The target is an RES domain-containing protein from Pseudomonadota: MSGGGAKSTGGRWNSKGMPVVYAATSIALATLETLTRVGDNTTMRNAFLIRIAIPGAVWRKREIIAPAVLPPTWLAEPPGATTIDLGDKWLRSVSAPLLLVPSVIIPEEFNVLINPAHRSSGQITAEVVRQYIYDPRLKKCR

The starting design is a 66-residue minibinder: QPSPPLYLMRDLPLPRYLDNEDEMDEEERADYEDYKILAAVVGERDLRRQLEREFEEIRRREEAAQ

Predicted structure:
Amino acid sequence: MSGGGAKSTGGRWNSKGMPVVYAATSIALATLETLTRVGDNTTMRNAFLIRIAIPGAVWRKREIIAPAVLPPTWLAEPPGATTIDLGDKWLRSVSAPLLLVPSVIIPEEFNVLINPAHRSSGQITAEVVRQYIYDPRLKKCR
Amino acid sequence: QPSPPLYLMRDLPLPRYLDNEDEMDEEERADYEDYKILAAVVGERDLRRQLEREFEEIRRREEAAQ
């Protein structure tokens, strides 16, 4: 999962070139999502843990894709049209500031897409919490 | 009521490159592109100020360890 279309690769839920922010609902999930994206991250340079604060009024505008409504192709690696088309449609519609999507790593949990184009997203704030250094034991399972 | 917080991890650009894009290598430019998308959501001025603070703290710890 990338930070959005500006990285030239797109993500599971967006085509290349579509601005979007992906965030996780816990630090542990964010860790797993990053590890699967970067693989061997001994070349990580300046990783930071960022906490995203969403006002209650903005959170209440969230939309949700439940895993039960998705065809099994949503699990494809690399990501396929099932999830990319859904995410692109959501981004273009500007229907909500937030979309909860299942994590392919932990499908019982959600990641959240944030649409920078939605007016309510301007109320979202962030805190750079600290530099994030992965425990070396997380990489031994190569 | 406030929502639960969300979290992400990102490689973020060194502050000196935020005003000097021409000096960036390919990896730094990728970090900068991620930074710009995040900044568009959460406000660049505040995010930049926080990054400058964090990198300065890292620099100070590294100097103290020498």

At the outset, a binder strand pairs with the target's backbone at F48, I50 and I52, setting its side chains among largely nonpolar residues. The binder's first helix reaches target I114, P116 and I124, and its second lies over target F48 and V128.

The structures are computed, not measured, so every effect on binding is a prediction. Each step applies substitutions to the reference, the best design so far. Positions always refer to the binder.

## Step 1: Positions 5 and 41

Q: Tell me plainly whether P to E at position 5, with V to R at position 41, helps or harms predicted binding.

A: It harms it greatly. Binder E5 gains a salt bridge to target R51, but R41 trades valine's packing on target I114, P116 and I124 for hydrogen bonds to backbone. A charge probably suits that nonpolar patch poorly.

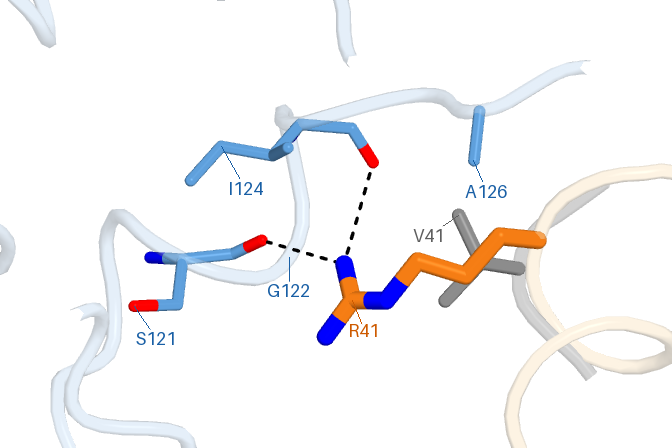
V to R at position 41 near target S121 and I124, with the old binder laid onto the new pose (old side chain gray, new orange, target residues blue). Here and below, any dashes link polar atoms that lie close in one sampled model; a bond that most other predictions lack is treated as absent in the text.

## Step 2: Positions 8, 37 and 42

Q: Would a variant with L to F at position 8, I to W at position 37 and V to L at position 42 outcompete the reference?

A: No, it is predicted to lose. Both rings reach target V21, while binder V41 loses target I114 and I124. The added bulk may displace the first helix.

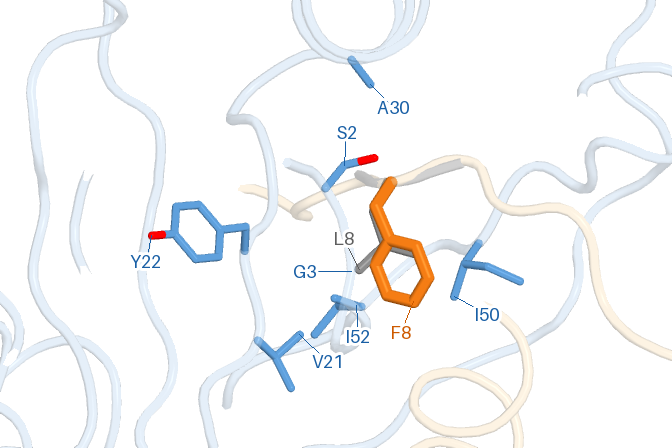
L to F at position 8, near target V21, I50 and I52.

## Step 3: Positions 11, 12 and 34

Q: Explain briefly how D to Y at position 11, L to N at position 12 and D to W at position 34 change binding.

A: They erode predicted binding. Position 11 loses its hydrogen bonds to the target backbone, and binder W34 finds no lasting partner. Position 12 gives up target I50 and a backbone bond to N46, suggesting that polar asparagine replaces leucine poorly.

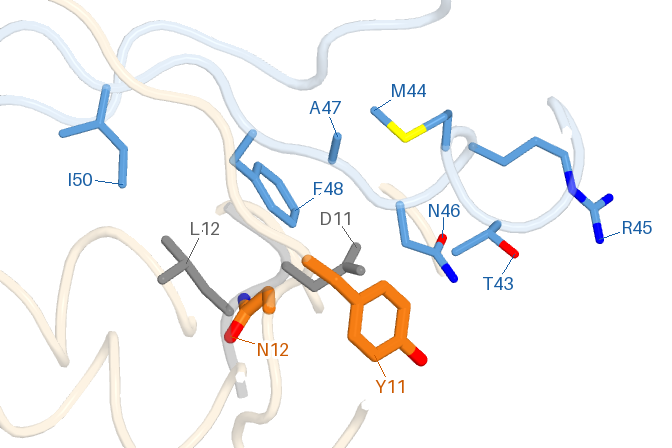
D to Y at position 11 and L to N at position 12, near target N46 and F48.

## Step 4: Positions 11 and 54

Q: Sorry to bother you, but is D to N at position 11, with E to Q at position 54, favourable for binding?

A: Yes, it is predicted to be favourable, and this becomes the reference. Binder Q54 keeps its packing and adds a hydrogen bond to the backbone of target V128; an amide can donate one, whereas a carboxylate cannot. Binder N11 makes looser contacts than aspartate did. Either substitution could be responsible.

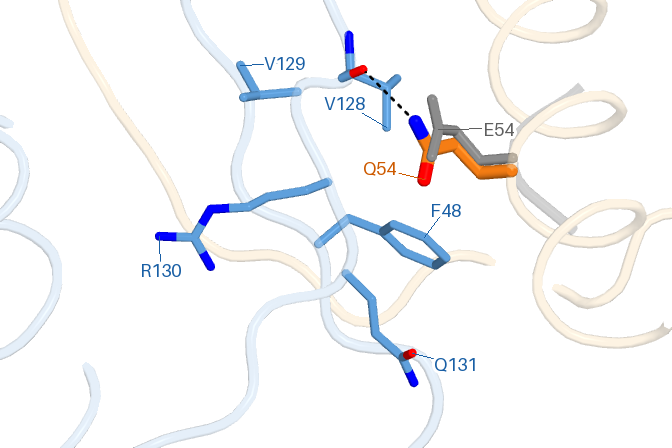
E to Q at position 54, near target F48 and V128.

## Step 5: Positions 11, 47 and 55

Q: Tell me plainly whether N to E at position 11, L to E at position 47 and F to K at position 55 help or harm.

A: They harm predicted binding severely. Binder F55 rests against target N46 and F48, whereas neither K55 nor E47 holds onto the target. Replacing nonpolar side chains with charges likely weakens this packing.

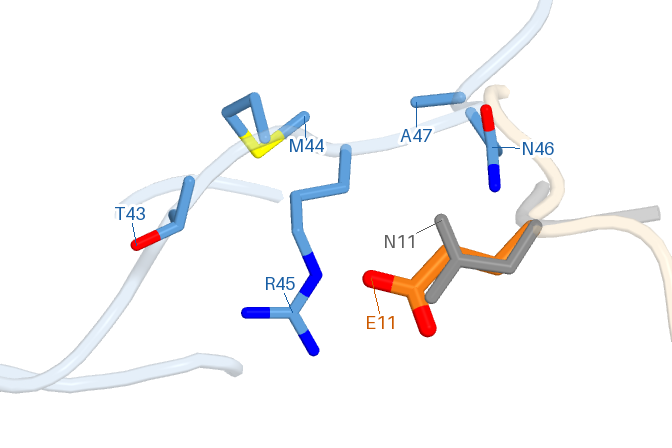
N to E at position 11, near target R45 and N46.

## Step 6: Positions 6 and 9

Q: Would a variant with L to F at position 6 and M to H at position 9 outcompete the reference?

A: No, it is expected to lose. Binder F6 reaches target W59, and H9 hydrogen-bonds to target T34 and Y134, although binder R10 loses its bond to target Y22. The contacts offer no clear explanation; burying a polar histidine may carry a cost.

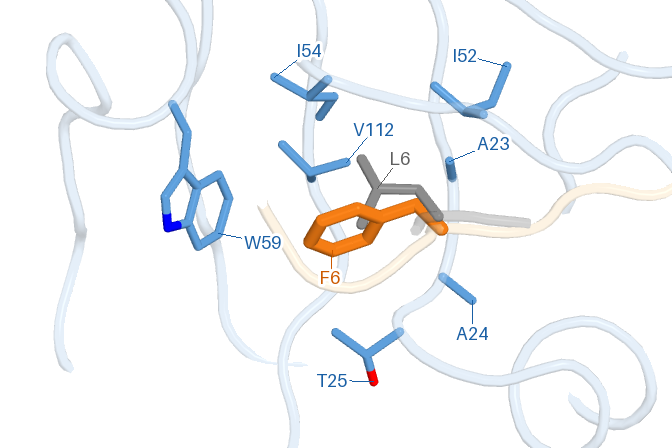
L to F at position 6, near target I54, W59 and V112.

## Step 7: Positions 4, 9 and 58

Q: Explain briefly how P to I at position 4, M to I at position 9 and I to V at position 58 change binding.

A: They boost predicted binding, and all three enter the reference. Unlike proline, binder I4 has a backbone NH, and it pairs with target I54 as binder S3 lets go. Binder I9 keeps methionine's packing partners, and V58 keeps isoleucine's. Better strand pairing is a plausible cause, though no substitution is tested alone.

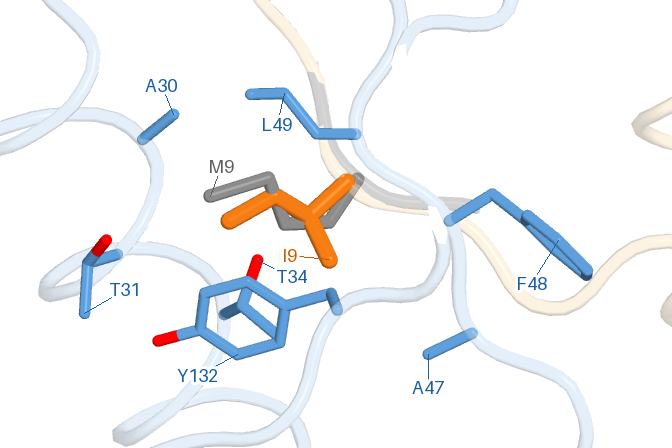
M to I at position 9, near target A30, T31, L49 and Y132.

## Step 8: Positions 12, 33 and 50

Q: Could you kindly say whether L to V at position 12, E to Q at position 33 and Q to R at position 50 are favourable?

A: They are predicted to be neutral, so the reference stays. Binder V12 retains target F48 and the backbone bond to N46. Binder R50 still lies against target E127 and V128 without glutamine's hydrogen bonds, which may be dispensable.

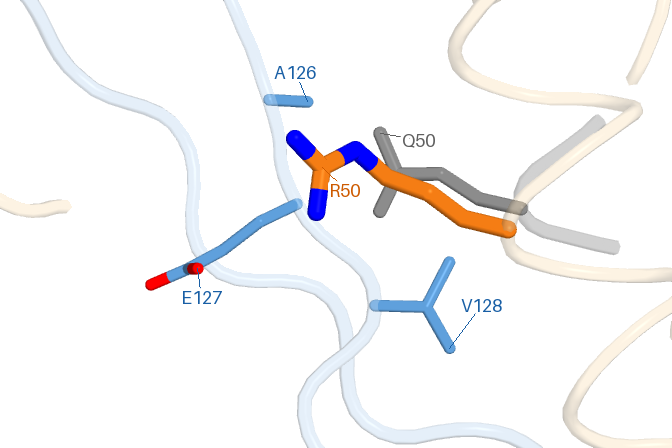
Q to R at position 50, near target A126, E127 and V128.

## Step 9: Positions 1, 14 and 31

Q: Tell me plainly whether Q to G at position 1, L to D at position 14 and D to V at position 31 help or harm.

A: They help predicted binding and are carried forward. None of the new residues touches the target consistently, and position 1 loses a hydrogen bond to target R60. Binder L51 gains target V128, but the contacts do not really explain the improvement.

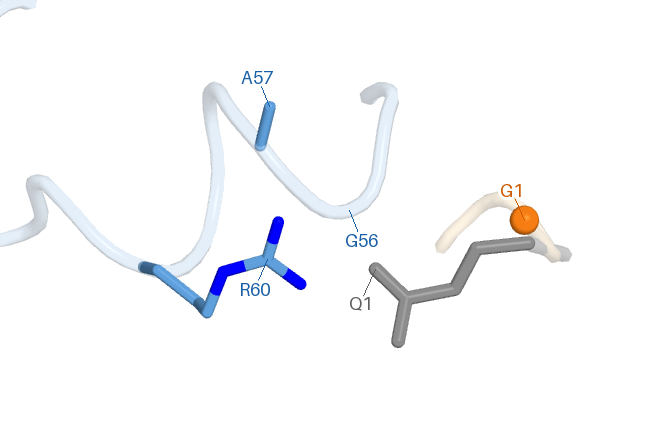
Q to G at position 1, near target G56 and R60.

## Step 10: Positions 9 and 54

Q: Would a variant with I to F at position 9 and Q to F at position 54 outcompete the reference?

A: No, it is predicted to fall behind. Both rings broaden their packing, but position 54 loses its hydrogen bond to target V128, and binder V58 leaves target F48 and Q131. The extra surface apparently fails to repay those losses.

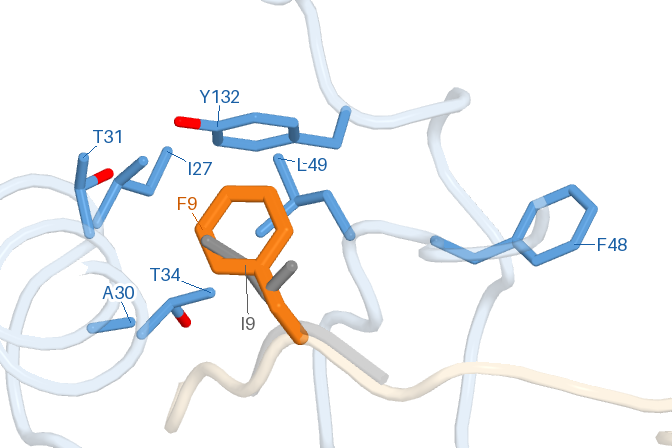
I to F at position 9, near target T34, L49 and Y132.

## Step 11: Positions 10, 41 and 54

Q: Explain briefly how R to A at position 10, V to Y at position 41 and Q to T at position 54 change binding.

A: They erode predicted binding sharply. Binder A10 cannot make arginine's hydrogen bonds to target G3 and Y22, and T54 lacks the one to target V128. Binder Y41 shifts away from target I114 and P116, perhaps because its rigid ring does not fit. Any of these could contribute.

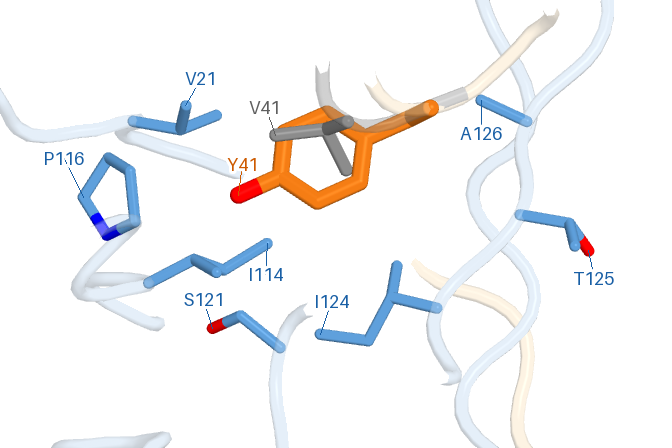
V to Y at position 41 near target I114, P116 and I124, with the old binder laid onto the new pose.

## Step 12: Positions 5 and 8

Q: Sorry to trouble you, but is P to D at position 5, with L to T at position 8, favourable?

A: The prediction is neutral, and neither is kept. Binder D5 forms a salt bridge with target R51, while the smaller T8 loses target A23 and I52 but keeps its backbone pairing. The effects may cancel, or both may be small.

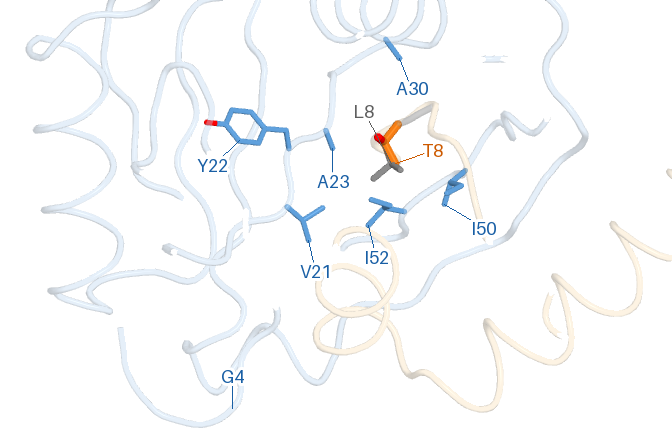
L to T at position 8, near target A23, I50 and I52.

## Step 13: Positions 6, 12 and 55

Q: Tell me plainly whether L to F at position 6, L to F at position 12 and F to L at position 55 help or harm.

A: They harm predicted binding. Binder F6 again reaches target W59 and F12 keeps leucine's partners, but L55 loses target N46, and binder I9 loses target L49. The rings may crowd the strand, or leucine may cover too little at position 55.

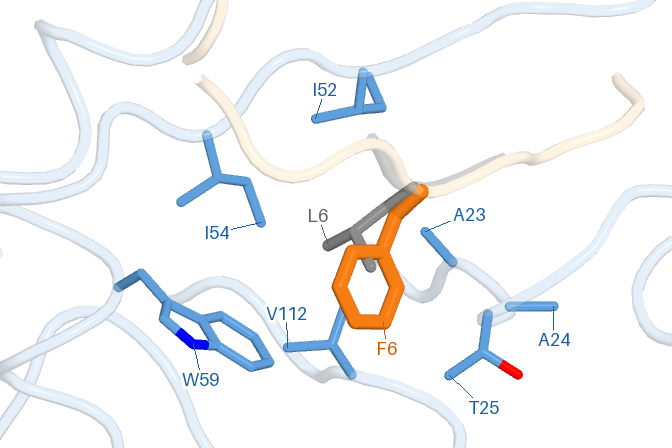
L to F at position 6, near target A23, A24 and W59.

## Step 14: Positions 3, 6 and 61

Q: Would a variant with S to T at position 3, L to A at position 6 and R to Q at position 61 outcompete the reference?

A: Plausibly not; they are evenly matched in prediction, so the reference stands. Binder A6 sheds leucine's packing but keeps the backbone bond to target I52. Binder T3 gains target I54, and Q61 loses the hydrogen bond to target Q131. Position 6 may depend more on its backbone than on side-chain packing.

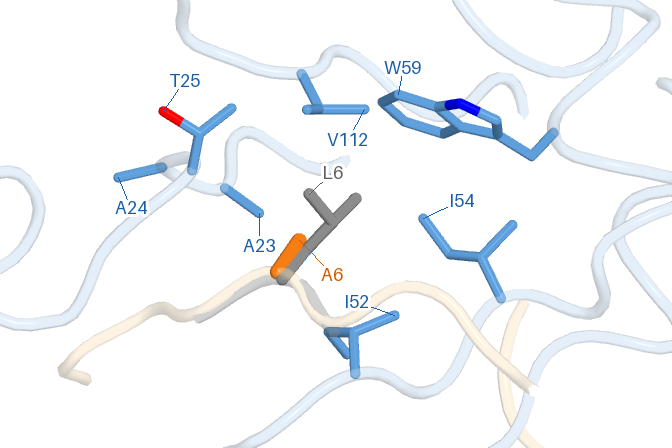
L to A at position 6, near target I52, I54 and V112.

## Step 15: Positions 6, 9 and 47

Q: Explain briefly how L to E at position 6, I to P at position 9 and L to Y at position 47 change binding.

A: They erode predicted binding greatly. Binder E6 puts a charge against nonpolar target I54 and V112, and P9 loses target T31 and L49. A buried charge and a proline within the strand probably outweigh binder Y47's new packing on target I50 and V128.

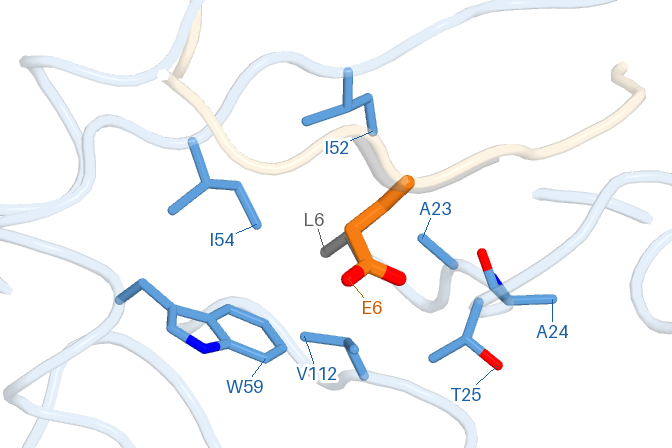
L to E at position 6, near target T25, I54 and V112.

## Step 16: Positions 4, 7 and 9

Q: May I ask whether I to Y at position 4, Y to Q at position 7 and I to S at position 9 are favourable?

A: No, they are predicted to be unfavourable. Binder Y4 keeps its backbone pairing, but Q7 loses target L49 and R51, and S9 loses target A30, T31 and L49. Serine's new hydrogen bonds seem a poor exchange for that packing.

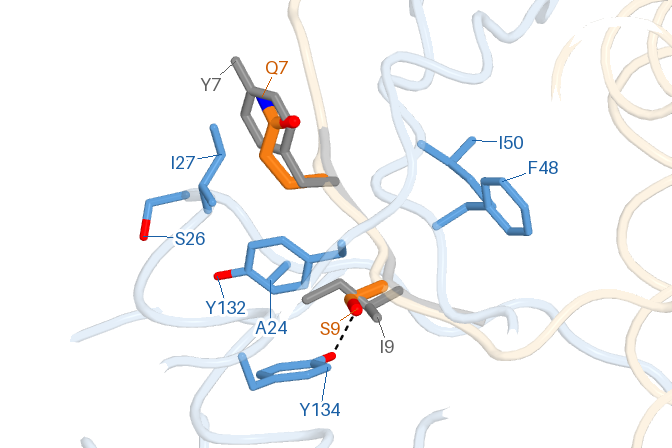
Y to Q at position 7 and I to S at position 9, near target I27, Y132 and Y134.

## Step 17: Positions 5, 12 and 34

Q: Tell me plainly whether P to T at position 5, L to W at position 12 and D to E at position 34 help or harm.

A: They harm predicted binding. Binder T5 still touches target R51, but W12 loses target F48, perhaps through excess bulk. Binder E34 exchanges contacts with target G5 and S8 for a salt bridge to target R37.

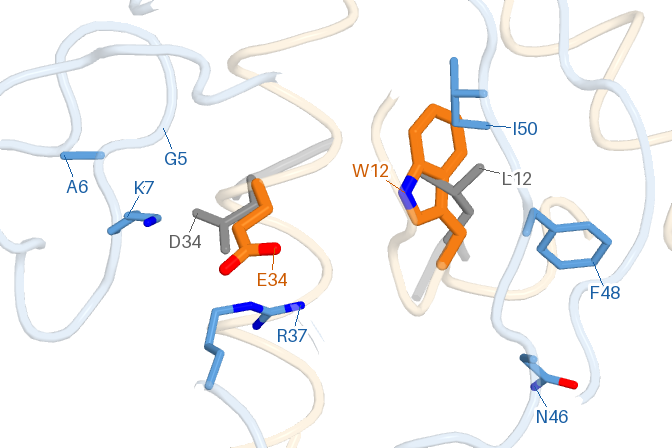
D to E at position 34 and L to W at position 12, with target R37, F48 and I50.

## Step 18: Positions 3, 8 and 41

Q: Would a variant with S to V at position 3, L to V at position 8 and V to M at position 41 outcompete the reference?

A: Plausibly not; predicted binding is about equal, and the reference stays. Binder V3 and V8 preserve the existing contacts, and M41 still reaches target I114 and P116. Methionine probably fits because it is both nonpolar and flexible.

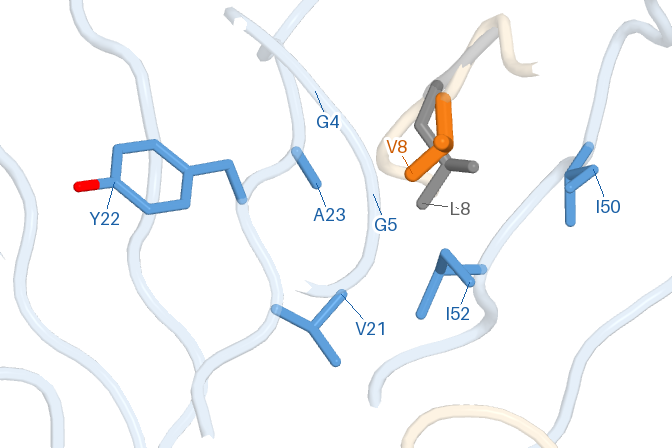
L to V at position 8, near target A23, I50 and I52.

## What the target wants

The best design is the reference from step 9: GPSIPLYLIRNLPDPRYLDNEDEMDEEERAVYEDYKILAAVVGERDLRRQLERQFEEVRRREEAAQ

It combines the substitutions of steps 4, 7 and 9, has a confidently modelled interface, and is predicted to bind far better than the start.

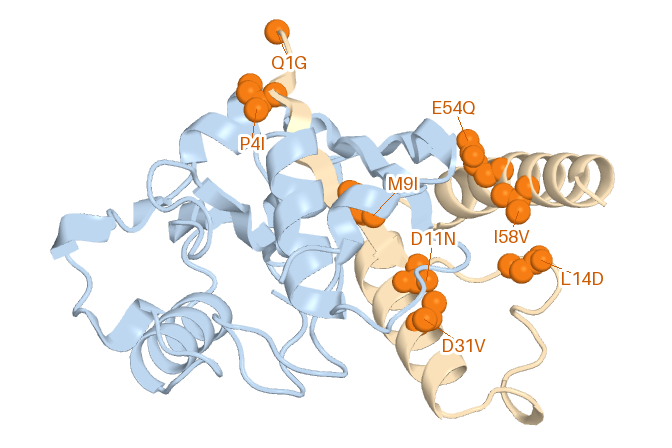
The final complex, with the target pale blue, the binder pale orange and side chains that differ from the start as orange spheres.

Because substitutions come in groups, preferences at single positions are inferences. The predictions favour a binder strand whose backbone pairs with target I54, I52, I50, F48 and N46 through positions 4, 6, 8, 10 and 12. Isoleucine suits positions 4 and 9, and leucine suits 6, 8 and 12, where some smaller residues are tolerated. Binder Y7 and R10 appear worth keeping, for packing and hydrogen bonding respectively.

On the helices, the predictions favour valine or methionine at position 41, against target I114 and P116. They also favour glutamine at 54, bonded to the backbone of target V128, and phenylalanine at 55, over target F48.

They disfavour aromatic rings at positions 6, 8, 9, 12 and 41, charges at 6, 41 and 55, and proline or polar side chains at 9. Intact backbone pairing and modestly sized nonpolar side chains appear to serve predicted binding better than added bulk or new salt bridges.